# Side-chain substitutions in a minibinder for a ChrR-like cupin

An aspartate just past the end of a short, histidine-bearing strand is the landmark of this site on a ChrR-like cupin domain-containing protein from Sphingomonadales. An 80-residue minibinder was modeled against it. All structures and binding effects described here were computed, and none has been checked by experiment.

Target sequence: MTQLPSQGSVKLSAGDWQPGERPGEMIRSLLDDPRGYRTMLMKVAPGPLGMLHAHDEIEQIYVMDGDFFDDDESYGPGDFLLRMPGAMHRAGSKGGCTMFIAYAPLTEGSR

Starting binder: MPIAEYFTRDFRLTISPLGGGRFTVEAEDRRTGERVRLRLRIPREEARRAFGLDPDADYERYAPTEIARRALARLRAARR

Predicted complex (target, then binder):
């Protein structure tokens, strides 16, 4: 897994698609730093995506292709969304989608 | 029985209600595969005080988050 470099720039190369945390998720990891910063591409199959859930990091999502929805909104290509740590949501896709996702730890952790 | 999941880099938590504001949390350490079960409680009255939220509208959405945060605090303390 590629970690953050100490300085400068790096070309990130993703491996093959691998199963993600929930059924219907496939991921290609781009960056997975031990300090908690992670980026990936995610492909979501048509249908609901698991159950109610949250992440302990700031989750940023850029929809690259297809459609994505949660309890509050629908998103299409070019849409960007952010979830604060602990924000419970249900999500899914009607036709499937591909997204870029970044997880950033909140350095002022009460957790 | 699970109603919610909570993800961190190191842990995957699954949260199940037991009734009476009680919950079971199944926690998996994603580095080792080790599993821990915790039981925690947040009554509806405490949720209003703790979250500043309308418990009639928001309890079921926010109680799992607070349960997860309390479970994580215990898990992280135990790693020391």
């Amino acid at each position: 897994m590629t970690q953050l470099p100490s300085q400068g720039s790096v070309k990130l190369s993703a491996g093959d698609w691998q199963p993600g945390e929930r059924p219907g998720e496939m991921i290609r990891s781009l960056l997975d730093d031990p300090r908690g910063y992670r980026t990936m591409l995610m492909k979501v199959a048509p249908g609901p995506l698991g159950m109610l859930h949250a992440h302990d990091e700031i989750e940023q999502i850029y929809v690259m292709d297809g459609d994505f929805f949660d309890d509050d909104e629908s998103y299409g290509p070019g849409d960007f969304l952010l979830r604060m740590p602990g924000a419970m949501h249900r999500a899914g896709s009607k036709g499937g989608c591909t997204m870029f996702i970044a997880y950033a730890p909140l350095t002022e952790g009460s957790r | 029985m699970p109603i919610a999941e909570y993800f961190t880099r190191d842990f995957r938590l699954t949260i199940s209600p037991l009734g009476g504001g009680r919950f079971t949390v199944e926690a998996e350490d994603r580095r080792t595969g080790e599993r821990v079960r915790l039981r925690l409680r947040i009554p509806r009255e405490e949720a209003r005080r703790a979250f500043g939220l309308d418990p009639d509208a928001d309890y079921e959405r926010y109680a799992p988050t607070e349960i997860a945060r309390r479970a994580l605090a215990r898990l992280r303390a135990a790693r020391r």

That aspartate, target D56, met binder Y6, F7, T8 and R76. The binder's first strand formed backbone hydrogen bonds with target L52, A54 and D56, while its second helix lay across target P85, G86 and M88. Each variant was built on and compared with the parent sequence, meaning the best design so far. Substitutions always refer to the binder.

## 1. R31E/P64L

Binder R31, in a loop, had no lasting target contact, and P64, in the second helix, grazed target M88. The pair was predicted to weaken binding greatly. E31 stayed clear of the target and L64 brushed target L52 and M88, but binder Y6 and R9 lost hydrogen bonds to target D56 and E57. The disturbance could not be assigned to either substitution.

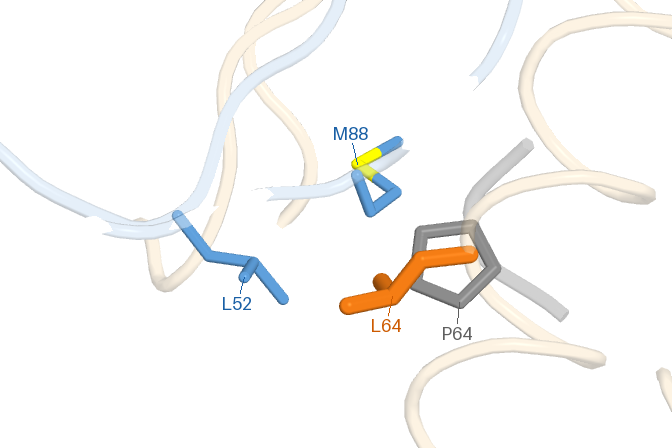
P64L near target L52 and M88, with the old side chain in gray, the new one in orange and target residues in blue. Dashes in these pictures mark polar contacts in a single prediction; the description keeps to bonds found in a majority of the models.

## 2. G19P/E26D

G19 and E26 sat in the binder's second and third strands, off the interface. Replacing them was expected to be harmless. Neither new residue engaged the target, and the fold apparently accommodated the rigid proline.

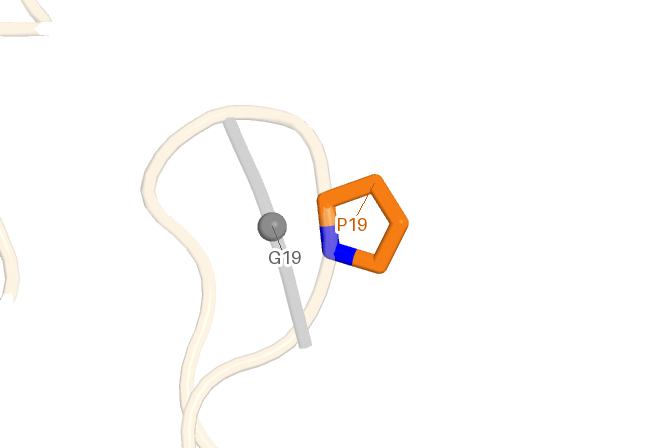
G19P, with no target residue close enough to draw.

## 3. E26D/Y62L

E26D was next paired with a substitution at Y62, a second-helix residue also lacking stable target contact. Predicted binding held level. D26 and L62 likewise stayed off the target, so the parent sequence was retained.

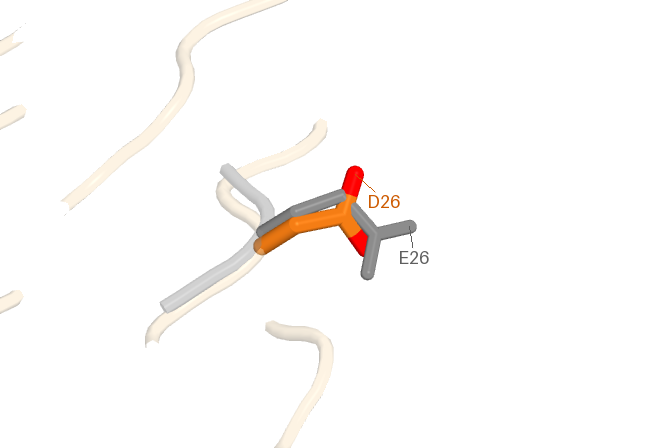
E26D, with no target residue nearby.

## 4. Y6M/R61L

Binder Y6 rested against target A54, H55, D56 and G86 and hydrogen-bonded to D56. R61, in the second helix, bonded to the backbone of target M88. This variant was expected to hurt badly, and it yielded no reliable bound structure. Methionine lacks tyrosine's ring and hydroxyl, and leucine cannot donate a side-chain hydrogen bond, so either loss could have mattered.

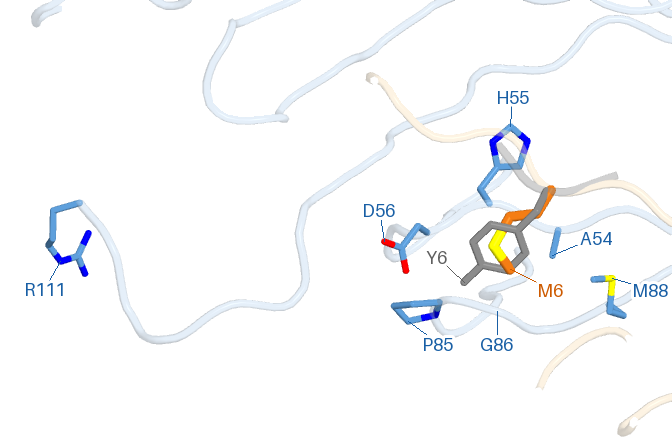
Y6M amid target A54, H55, D56, P85, G86, M88 and R111.

## 5. P64L/T65H

Binder P64 lightly touched target M88, while T65 lay against target G86 and hydrogen-bonded to its backbone. The prediction was for much weaker binding. H65 only skimmed G86 and M88, and L64 brushed target L52 and M88. Binder Y6, R9 and R69 also lost hydrogen bonds. A bulky histidine may fit poorly where threonine approached the backbone closely, although its effect was not isolated.

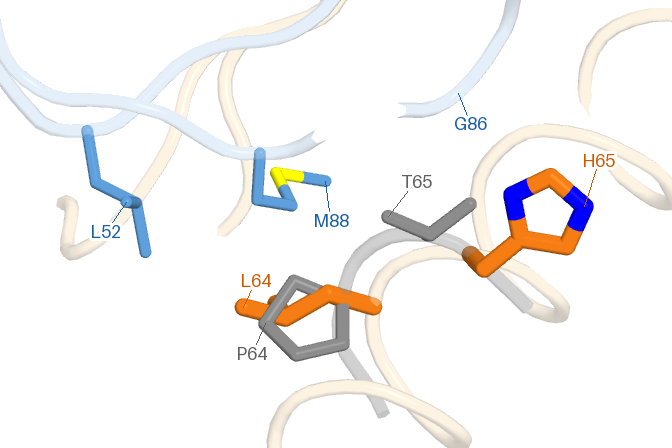
T65H and P64L beside target L52, G86 and M88.

## 6. R9Q/R69K

From a binder loop, R9 formed a salt bridge with target D32, hydrogen-bonded with D33 and E57, and leaned on P34 and R38. Binder R69 bonded to the backbone of target P85. The substitutions were predicted to be harmful. Q9 made only glancing contacts and K69 no lasting ones, suggesting that neither reproduced arginine's reach and branched hydrogen-bonding tip.

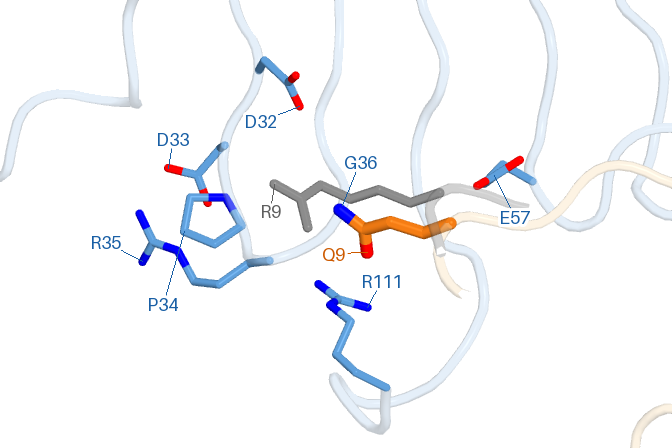
R9Q near target D32, D33, P34, R35, G36, E57 and R111.

## 7. P2A/R9K

Binder P2 rested on target M51, and R9 bridged to target D32. Changing both was expected to hurt. A2 kept the M51 contact, but K9 lost the salt bridge and merely grazed target P34, G36 and E57. Together with the glutamine result, this suggested that position 9 needs arginine's geometry as well as its charge.

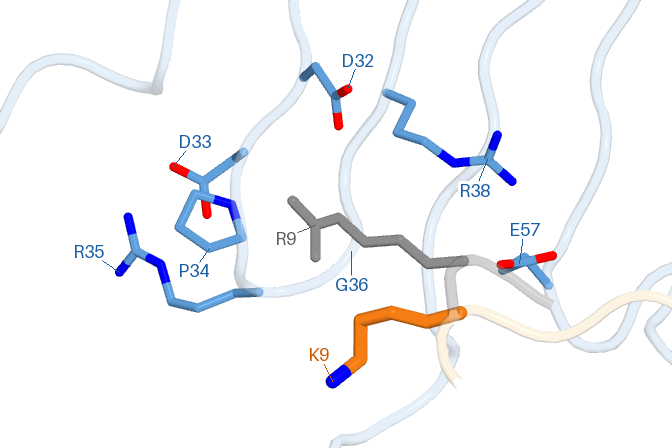
R9K near target D32, D33, P34, R35, G36, R38 and E57.

## 8. T8R/E60Y

Binder T8, just beyond the first strand, sat against target D56, and E60, in the second helix, brushed target L52. A large loss of binding was predicted. No dependable complex emerged from which to read new contacts. Arginine might seem a natural partner for D56, but either enlarged side chain could have crowded the interface.

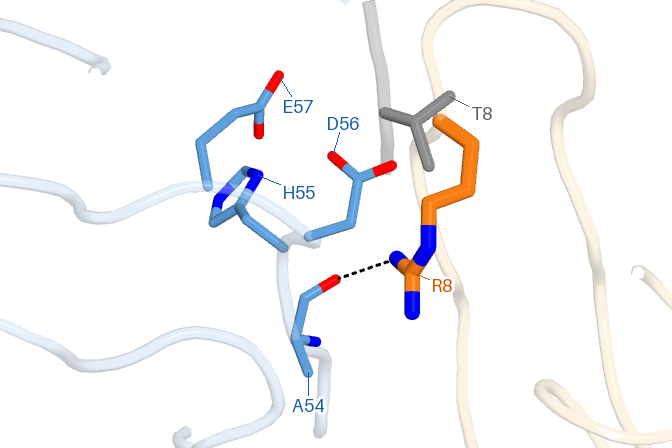
T8R beside target A54, H55, D56 and E57.

## 9. Y62L/P64L

Two second-helix substitutions were combined, at Y62, which made no stable target contact, and P64, which grazed target M88. Together they were predicted to strengthen binding, and this variant became the parent sequence. L62 stayed off the target and L64 brushed target L52 and M88, while nearby binder R61 settled against both, despite approaching the positive target R90.

Leucine suits a helix better than proline and may have helped position R61. Neither substitution had helped in its earlier pairings, however, so the combination may matter, or R31E and T65H may have masked a benefit of P64L.

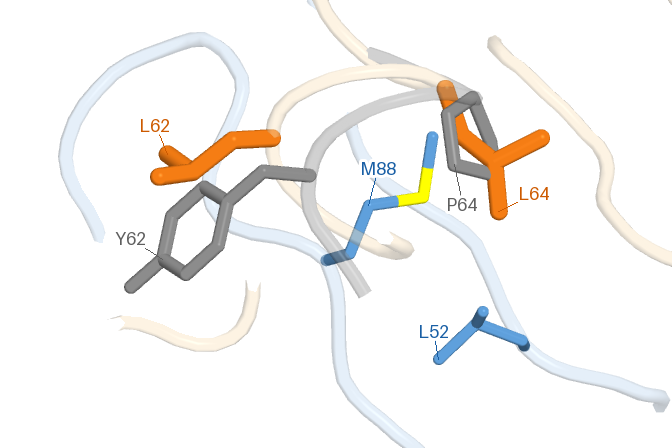
P64L and Y62L, shown with target L52 and M88.

## 10. P2M/R61Y

Binder P2 lay on target M51. In the new parent sequence, R61 covered target L52 and M88, bonded to the M88 backbone and formed a salt bridge with target D71. The variant was predicted to be very harmful. M2 shifted to L52 as binder I3 took over M51, and Y61 kept only the L52 contact. Losing arginine's polar interactions was a plausible cause, though P2M may have contributed.

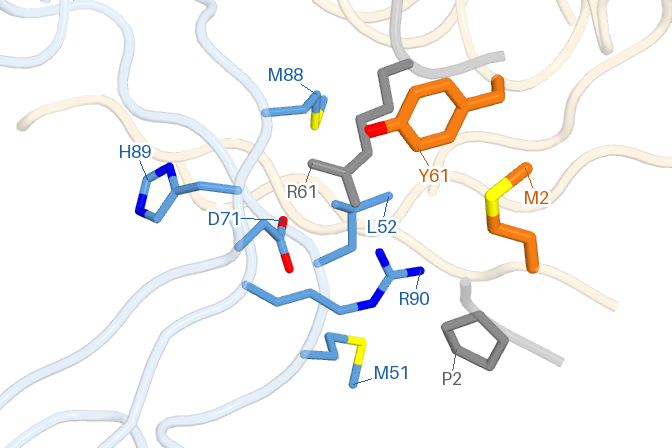
R61Y and P2M among target M51, L52, D71, M88, H89 and R90.

## 11. A4Q/R12E

Binder A4, in the first strand, nestled against target L52 and M88, while R12, in the second, hydrogen-bonded to the backbone of target E21. These changes were expected to hurt severely, and the binder could not be placed with confidence. Glutamine may have been too large and polar for that greasy spot, or glutamate may have been repelled by E21.

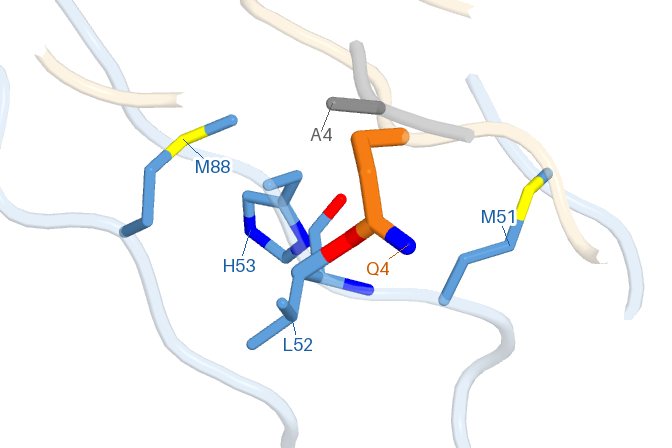
A4Q beside target M51, L52, H53 and M88.

## 12. E28L/A63V

Neither E28, in the binder's third strand, nor A63, in its second helix, had a persistent target contact. The pair was expected to help and was carried forward in the new parent sequence. L28 lightly touched target E21, and binder R12 replaced F7 in lying against that residue. V63 remained off the target. Removing a negative charge near E21 may have been useful, but the contacts did not separate this from an effect of valine on the fold.

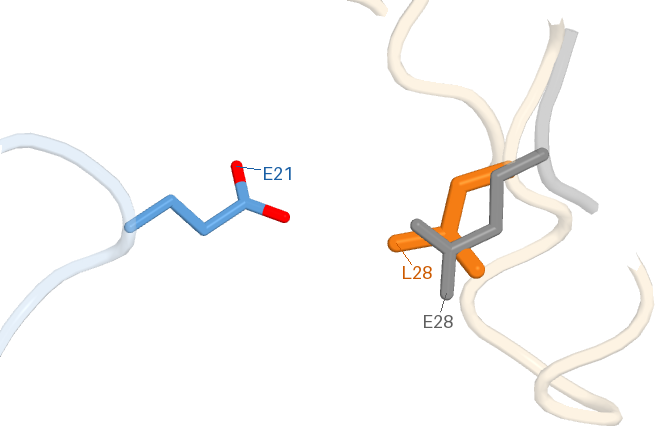
E28L near target E21.

## 13. G52A/L53V

Binder G52 and L53 occupied a loop away from the interface. Their replacement was predicted to be harmless. Neither new residue reached the target, and although binder F7 and T8 lost contact with target R22 and R111, respectively, those contacts appeared dispensable.

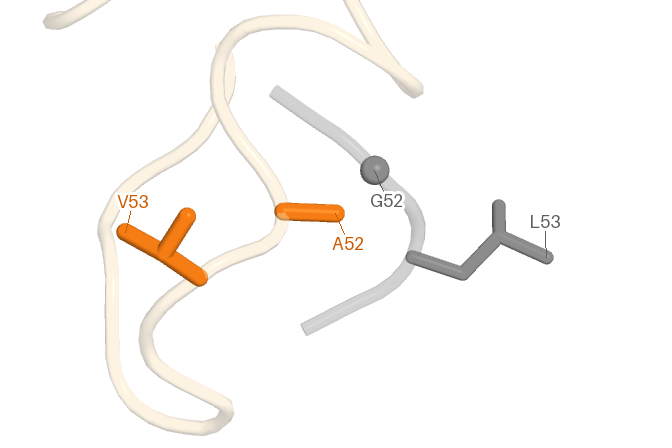
G52A and L53V, with no target residue in drawing range.

## 14. D10E/R37P

D10, in a binder loop, lay against target R111, whereas R37, in the fourth strand, had no lasting target contact. Binding was predicted to weaken. E10 lost R111 despite keeping its charge, P37 stayed off the target, and binder Y6 slipped from target M88. The longer acid may have fitted poorly, or proline may have disrupted the strand's backbone hydrogen bonding.

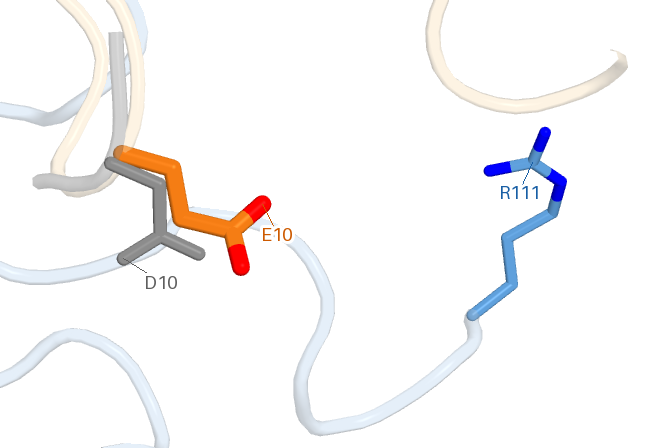
D10E near target R111.

## 15. R41Y/G52A

Binder R41, in the fourth strand, and G52, in a loop, were both off the interface. The substitutions were expected to make little difference. Y41 and A52 gained no target contacts, and binder F7 again left target R22 at no evident cost.

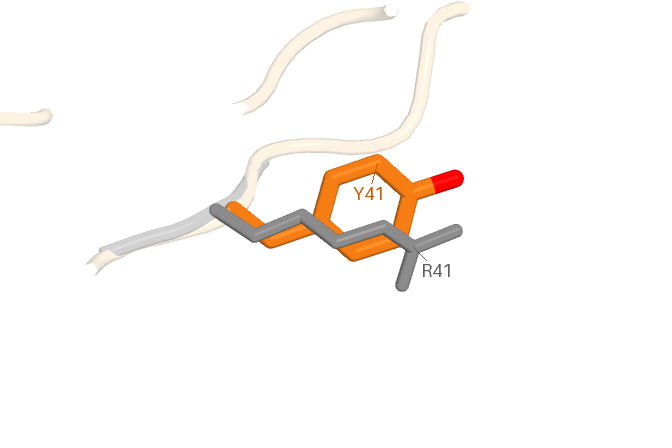
R41Y, with no target residue close enough to show.

## 16. I3L/R76D

Binder I3 grazed target M51 and L52. R76, late in the second helix, formed a salt bridge with target D56, bonded to the backbones of target G109 and R111, and touched S110. This pair was predicted to be harmful. L3 behaved much like isoleucine, but D76 lost all of arginine's contacts. A short acid in place of the partner of D56 was the likelier cause.

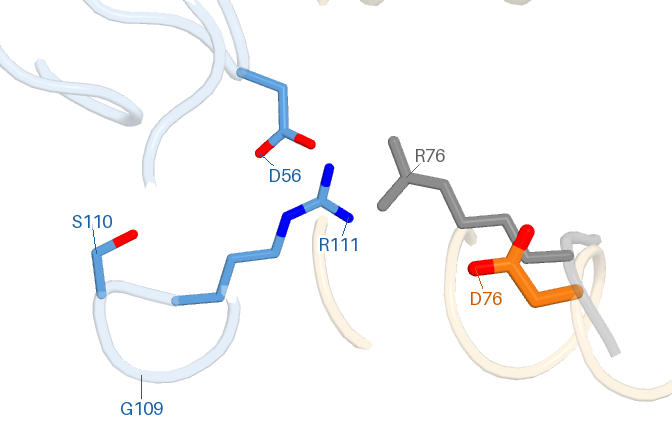
R76D with target D56, G109, S110 and R111.

## 17. D10R/R61L

Binder D10 contacted target R111, and R61 engaged target L52, D71 and M88. The variant was expected to hurt. R10 scarcely touched R111, now of like charge, and L61 retained only L52. As with tyrosine, hydrophobic contact seemed unable to replace the polar bonds at position 61, although D10R may have shared the blame.

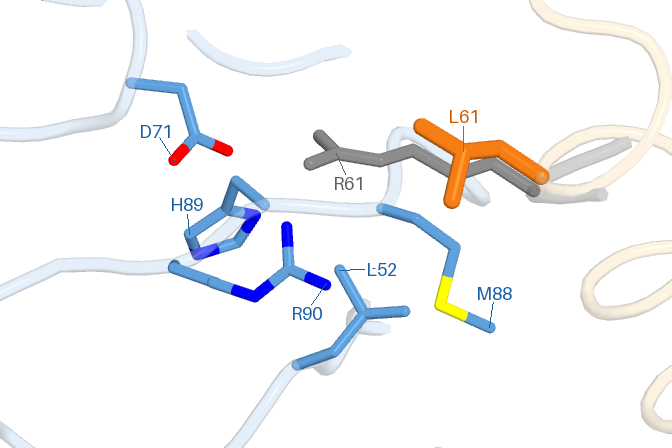
R61L among target L52, D71, M88, H89 and R90.

## 18. E26D/R74E

Binder E26, in the third strand, and R74, in the second helix, had no enduring target contacts. No appreciable change in binding was predicted. Both replacements stayed off the interface, which probably explained why even a charge reversal was tolerated.

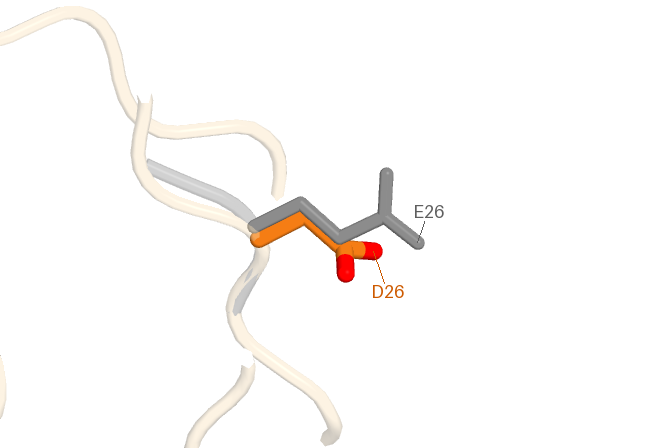
E26D, with no target residue within range.

## 19. E5Q/F11Q

Binder E5 rested on target M51 and formed backbone hydrogen bonds with target L52 and A54, while F11, in the second strand, brushed target R111. The substitutions were predicted to be harmless, leaving the parent sequence in place. Q5 preserved the glutamate's contacts, Q11 had no lasting ones, and binder R12 gained a salt bridge with target E21. Strand pairing uses main-chain atoms, which likely made the charge at position 5 unnecessary.

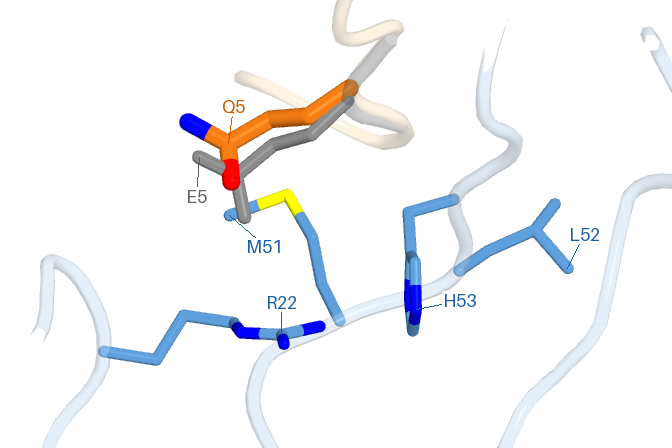
E5Q beside target R22, M51, L52 and H53.

## The final design

The best design, variant 12, carried E28L, Y62L, A63V and P64L. It was predicted to bind far more strongly than the starting binder, with a confidently modeled interface.

Final binder: MPIAEYFTRDFRLTISPLGGGRFTVEALDRRTGERVRLRLRIPREEARRAFGLDPDADYERLVLTEIARRALARLRAARR

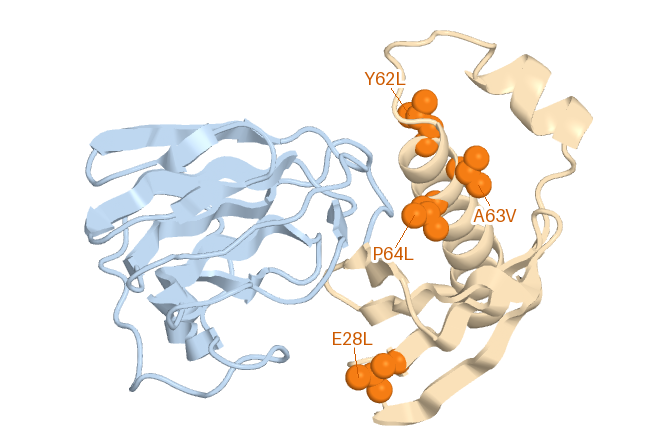
The final complex, with the target in pale blue, the binder in pale orange and side chains that differ from the start as orange spheres.

## What this target wants

The predictions favored keeping the binder's first strand paired with target L52, A54 and D56. Along it, the preferred designs had a small residue at position 4 against target L52 and M88, glutamate or glutamine at 5, aromatic Y6 and F7 around target H55, and a compact T8 beside target D56.

Binder arginines supplied much of the remaining interface: R9 for target D32, R61 for D71 and the M88 backbone, R76 for D56 and the C-terminal tail, R69 for the P85 backbone, and R12 and R30 for E21. Binder T65 fitted against target G86, and D10 against target R111.

The models disfavored variants that replaced the tested interface arginines, even with lysine, enlarged positions 4, 8 or 65, or put proline in the fourth strand. Because substitutions came in pairs, these individual preferences remain inferences. The predicted gains came from keeping the main contacts and placing aliphatic residues around them, at binder positions 28 and 62 to 64.